Shaping a nanobody against a bacterial MutT/nudix family protein

The target was a bacterial MutT/nudix family protein with this sequence: MTQPKIGVGVLIVREGRLLLGRRRGSHGADSWSAPGGHLEFGETPEACARREVLEETGLVVGKLAKVAFTNDFFIAEKKHYVTLFMLTEDVRGTPQRCEPDKCAGWEWFSADELPQPLFAPLETLLQEGGLLPLLTGR

The starting binder was this nanobody, numbered sequentially along its chain: DVQLQASGGGSVQAGGSLRLSCVASQNIFRKGLMGWYRQVPGSQRERVALIGRKHSHYAGSVEGRFTISRDNAKNSIYLQMNNLKPEDSAVYYCRAEFSGEYWGQGTQVTVSS

Computed backbone of the complex, before any changes:
Amino acid sequence: MTQPKIGVGVLIVREGRLLLGRRRGSHGADSWSAPGGHLEFGETPEACARREVLEETGLVVGKLAKVAFTNDFFIAEKKHYVTLFMLTEDVRGTPQRCEPDKCAGWEWFSADELPQPLFAPLETLLQEGGLLPLLTGR
Amino acid sequence: DVQLQASGGGSVQAGGSLRLSCVASQNIFRKGLMGWYRQVPGSQRERVALIGRKHSHYAGSVEGRFTISRDNAKNSIYLQMNNLKPEDSAVYYCRAEFSGEYWGQGTQVTVSS
Repeated sequence: MTQPKIGVGVLIVREGRLLLGRRRGSHGADSWSAPGGHLEFGETPEACARREVLEETGLVVGKLAKVAFTNDFFIAEKKHYVTLFMLTEDVRGTPQRCEPDKCAGWEWFSADELPQPLFAPLETLLQEGGLLPLLTGR
Repeated sequence: DVQLQASGGGSVQAGGSLRLSCVASQNIFRKGLMGWYRQVPGSQRERVALIGRKHSHYAGSVEGRFTISRDNAKNSIYLQMNNLKPEDSAVYYCRAEFSGEYWGQGTQVTVSS
């Protein structure tokens, strides 16, 4: 029996802009997503966030806040994800494309200029009204 | 319940080398984010190096001189410190993050002119 997967998405905000990368080589290829990955058994969401951000971008993030989750069922792909979103403005470094087979590059976007298409969990977060306040209420 | 044991510190002259070791009591190194931090009295601990599954990060002050590595079979991480400077003198702590945050007790590094 298939189980939903638990993901962690890390909303990294610097100067009012969100870090997004274009996905490669997996479901949602060519859509824009926050850095993140799968939560490992026994791992805290904060540990997962810091680990995945380092592995994918080379960035070091500090203080993280738990801000939202989404529940996404991909009918065509027969996949089900619960994604835990973490937020941080405590980030050091310049993002690098550390996993080129999984990401085409990292860019910073303002709330008014979010790229299309967004990876489904991030799009769900936007549609539910949980994304823009995090970017603009600062 | 995870215990980290750091060792390998000592006294060396400027330009010398030391290798620090950190052993975990449990097998958290395969998946966890590991690293080395250092502290001089009266200051906050500063990050020196981090190692994930595939990638490492270094503080600018040590890049090119220090190398972090891991040996998952021995539940260990290492910090090779070359071309040491007096400003590298500090207590060095290893840290692991996975099911929680875990710190070793520290090992003293002293670099004399």

The site on the target combined helical residues E46, A47, R50, R51, L54 and E55 with a loop from E40 to T44 and further loop residues G58, V60 and C98. Every structure and outcome here came from computation, and none was checked by experiment. Each design added one substitution to the working design, the best one so far.

We begin with L50→Y in the binder's CDR2, where leucine rested against target V60. For binding, the substitution was predicted to be strongly detrimental. The variant had no reliable placement on the target, and the tyrosine ring may have been too bulky for the space.

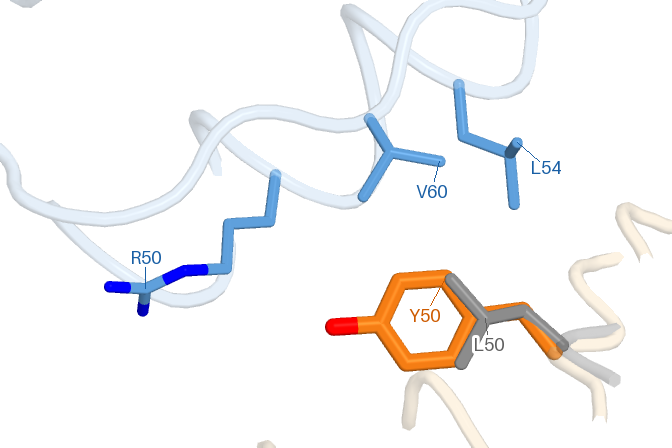
L50→Y with target R50, L54 and V60, showing the old side chain in gray, the new one in orange and the target in blue. Here and below, any dashes link polar atoms that lie close in one sampled model; the text counts only contacts that most of the models share.

G52→D, also in CDR2, replaced a glycine that just grazed target L54 and E55. The variant showed a large loss in predicted affinity. No trustworthy complex emerged. Aspartate probably crowded the spot while bringing a negative charge close to the target's E55.

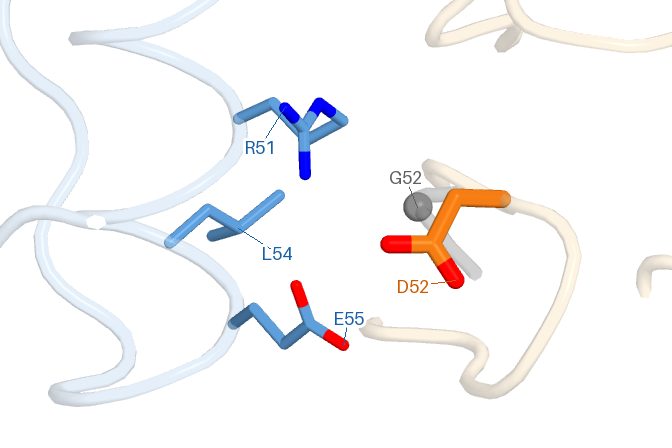
G52→D with target R51, L54 and E55.

In CDR3, F98→N changed a residue that lay against target E40, G42 and E43 and made a backbone-to-backbone hydrogen bond with T44. Its computed affinity came out far behind the working design's. The binding arrangement became uncertain. Asparagine has the same backbone groups, so the likelier problem was losing the ring's broad surface.

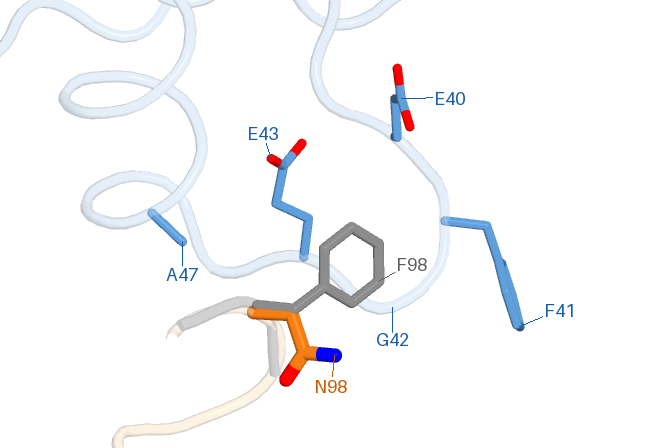
F98→N with target E40, F41, G42, E43 and A47.

Next door, E97→V removed a glutamate that touched target A47 and R50 and formed a salt bridge with the latter. This binder was expected to bind far less avidly than the working design. It could not be positioned with confidence. Valine cannot pair with arginine, which suggested that the salt bridge mattered.

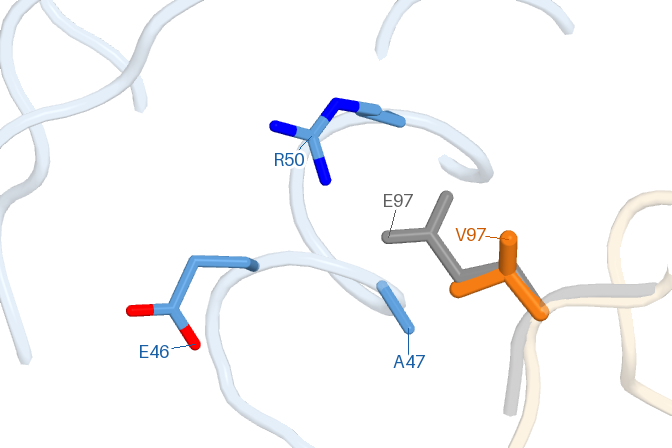
E97→V, laid onto the earlier design's pose, with target E46, A47 and R50.

S99→Y enlarged a CDR3 serine that only brushed target G42 and T44. The prediction marked it as highly detrimental to binding. Again there was no dependable complex to inspect, but a large ring may not have fitted so close to the target loop.

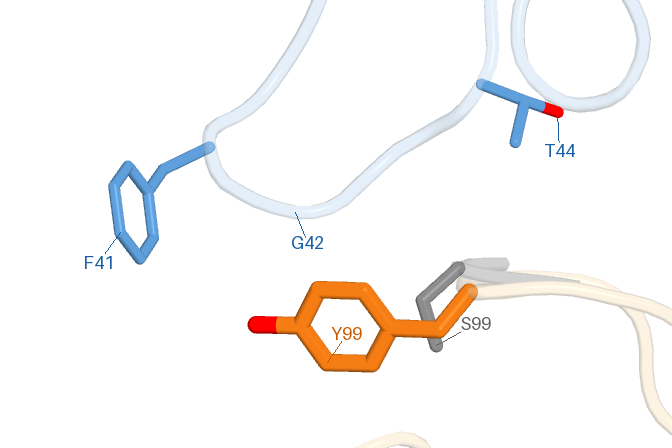
S99→Y with target F41, G42 and T44.

E97→D shortened the glutamate that met target A47 and R50 by one carbon. The result was a loss in modelled affinity, though smaller than with valine. Aspartate kept the salt bridge and the A47 contact but no longer lay snugly against R50. Charge apparently did part of the job, and length the rest.

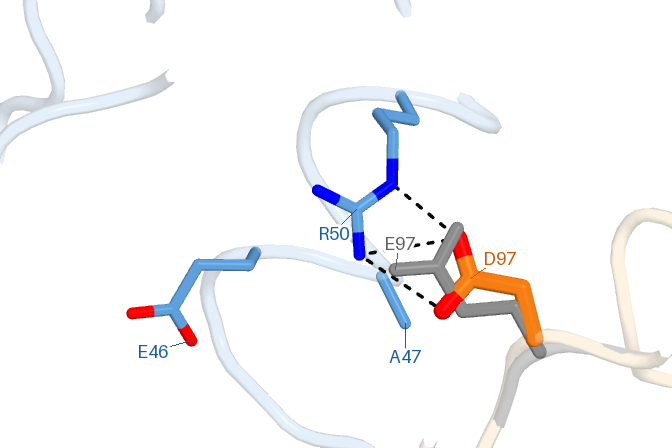
E97→D with target E46, A47 and R50.

L50→F returned to the leucine beside target V60. Predicted affinity fell far behind that of the working design. Phenylalanine touched target L54 instead of V60, and binder R53 came near the like-charged target K102. Since both aromatic residues fared badly, the ring's size or shape was a likelier culprit than tyrosine's hydroxyl.

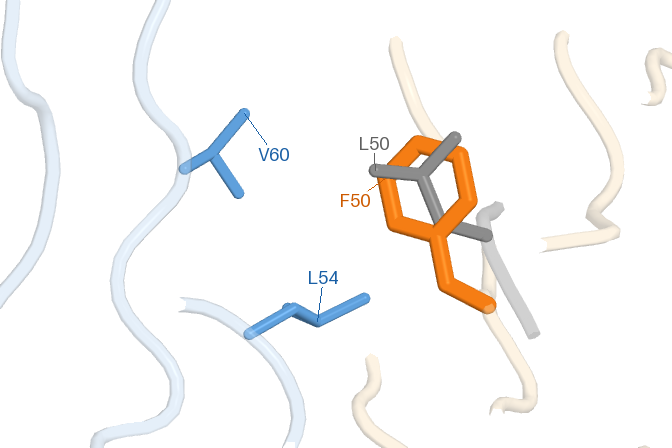
L50→F with target L54 and V60.

H57→N altered a CDR2 histidine that sat against target L54 and V60. The variant was expected to bind more avidly, and it became the working design. Asparagine kept both contacts, while binder framework residue R47 was no longer close to target R92. A smaller side chain may have let the binder settle with less charge repulsion.

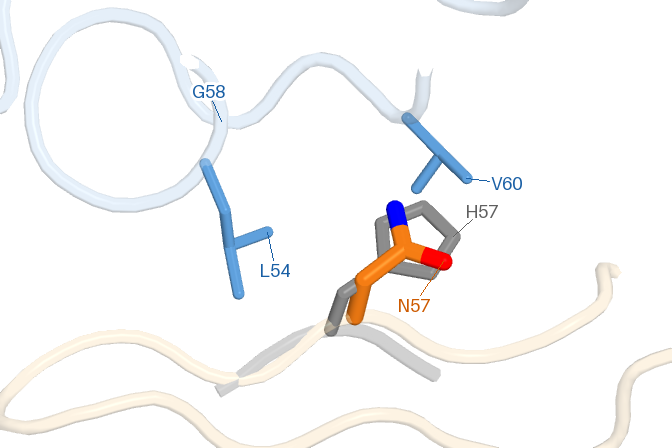
H57→N with target L54, G58 and V60.

R30→E reversed the charge of a CDR1 residue with no lasting target contact. For predicted binding it was essentially neutral, and it was not kept. Glutamate made no lasting contact either. Binder K31 lost its salt bridge to target E40, while binder R53 paired with E40 and moved against the like-charged R51. These shifts may have cancelled out.

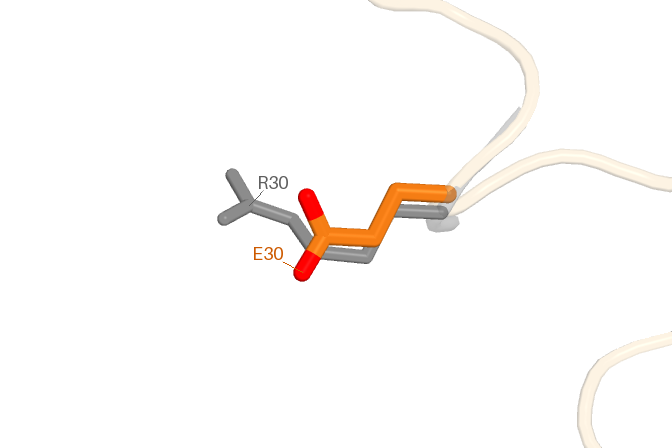
R30→E, with no target residue near enough to draw.

S99→F put another ring in place of the serine skimming target G42 and T44. This brought a large loss in computed affinity. Phenylalanine met target F41 and G42, with a backbone hydrogen bond to G42, but its neighbours paid: binder E97 lost close packing with target R50, and binder F98 with E40. Binder R53 also paired with target E40 as K31 let go, and approached R51. As with tyrosine, bulk seemed to disturb the fit of CDR3.

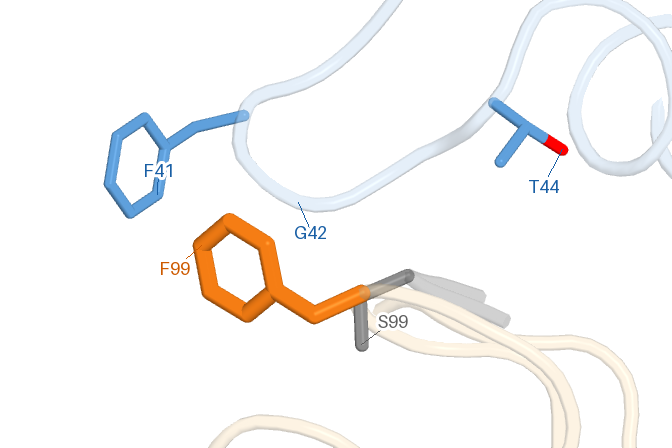
S99→F with target F41, G42 and T44.

G32→A added a methyl group at a CDR1 position without persistent target contact. Its predicted affinity came out ahead, and it joined H57→N in the working design. Alanine gained no stable contact, so the interface did not explain the result. Replacing a flexible glycine may have steadied the loop.

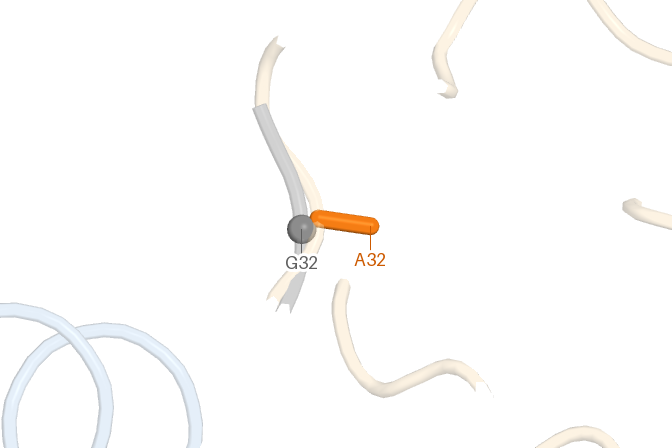
G32→A, with no target residue near enough to draw.

F29→V shrank another CDR1 residue that had no consistent contact with the target. This binder was predicted to bind more avidly than the working design, and it took over that role. Valine also stayed clear of the target. Elsewhere, binder R53 gained a salt bridge with target E40 and contact with R51, and binder H55 gained a backbone hydrogen bond to target E55, while binder F98 lost touch with E40. The benefit was probably indirect, perhaps through the seating of CDR2.

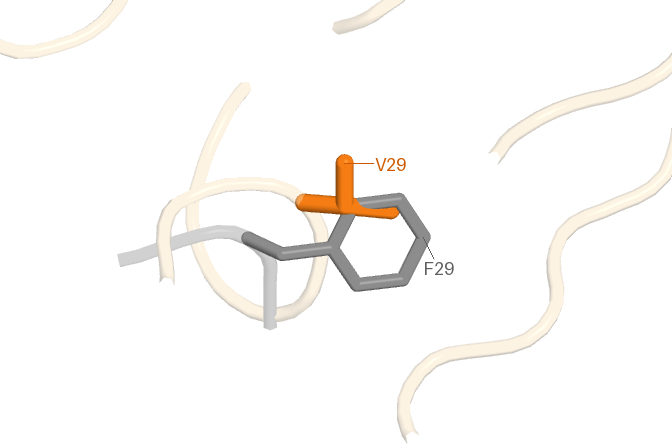
F29→V, with no target residue near enough to draw.

H55→F replaced that CDR2 histidine, which touched target E55 and C98 besides making its backbone hydrogen bond. The substitution was computed to be detrimental to binding. Phenylalanine kept those interactions and added target L54 and G58, and binder N57 gained contact with L54. The extra contacts did not explain the loss, although a polar ring may better suit the acidic E55.

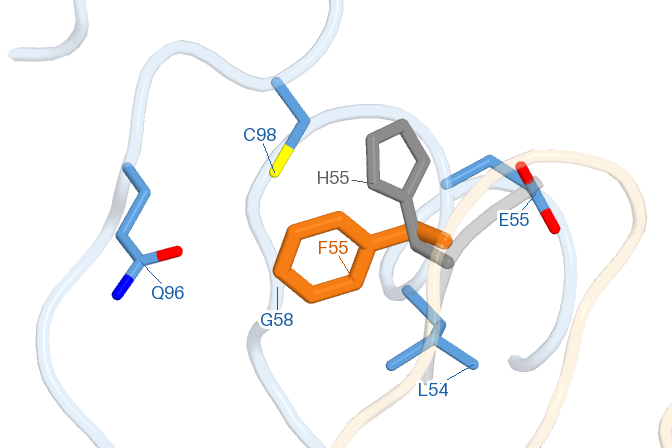
H55→F with target L54, E55, G58, Q96 and C98.

L33→E put an acid in place of the CDR1 leucine lying against target R50. The variant showed a loss in predicted affinity. Glutamate touched target L54 instead and formed no salt bridge with R50. It likely paid for partly burying a charge, whereas leucine could nestle against the arginine's hydrocarbon stem.

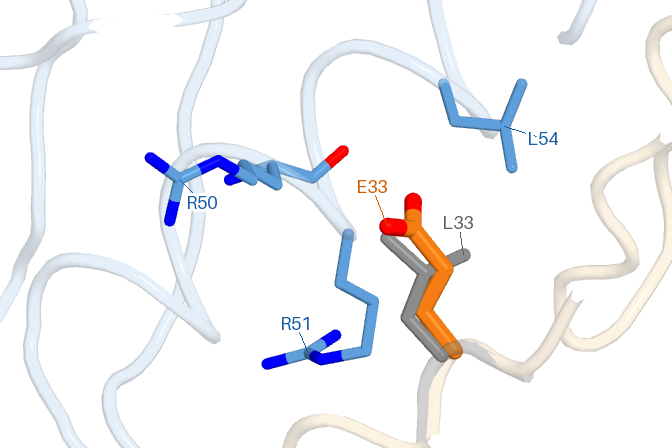
L33→E with target R50, R51 and L54.

F98→W enlarged the CDR3 ring that covered target G42 and E43, at the position whose backbone bonded to T44. Modelled affinity came out about even, and the working design stayed as it was. Tryptophan kept those interactions, reached target E40 and hydrogen-bonded to the G42 backbone, while binder L33 touched target R51. Either aromatic ring seemed sufficient here, with no clear reward for the added contacts.

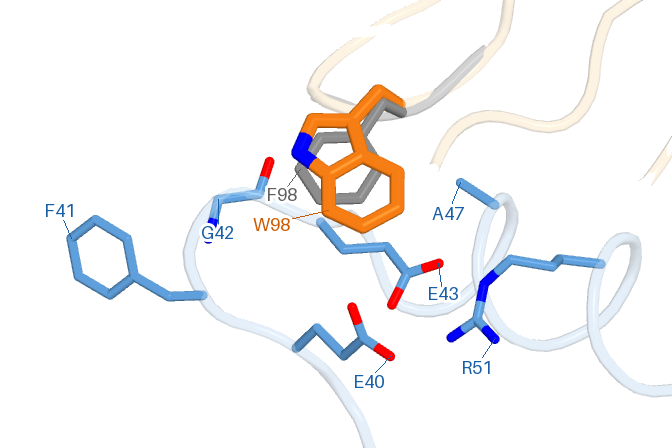
F98→W with target E40, F41, G42, E43, A47 and R51.

The best design overall carried H57→N, G32→A and F29→V. It was predicted to bind far better than the starting nanobody, with a confidently modelled interface, and had this sequence: DVQLQASGGGSVQAGGSLRLSCVASQNIVRKALMGWYRQVPGSQRERVALIGRKHSNYAGSVEGRFTISRDNAKNSIYLQMNNLKPEDSAVYYCRAEFSGEYWGQGTQVTVSS

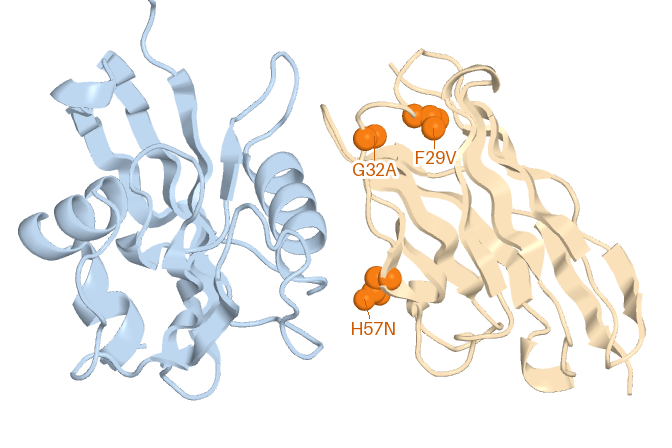
The final complex, with the target in pale blue, the binder in pale orange and the side chains that differ from the start as orange spheres.

What, then, did this target want? In CDR3, the predictions favored a full-length glutamate at binder position 97 to pair with target R50, an aromatic residue at 98 to cover target G42 and E43, and the small serine at 99. They favored leucine at binder positions 33 and 50, against target R50 and V60 respectively.

In CDR2, they favored glycine at 52, histidine at 55, and asparagine at 57, which in the final model touched target V60 and hydrogen-bonded to the G58 backbone. Binder residues 53 to 55 made backbone hydrogen bonds to target E55, and R53 paired with target E40, though neither R53 nor K54 was varied. Away from direct contact, valine at 29 and alanine at 32 were preferred in CDR1.

The predictions argued against aromatic rings at binder positions 50 and 99, phenylalanine at 55, acids at 33 and 52, and shortening or neutralizing E97 or trading the ring at 98 for a small polar group. Preserving the existing fit counted for more than adding contacts.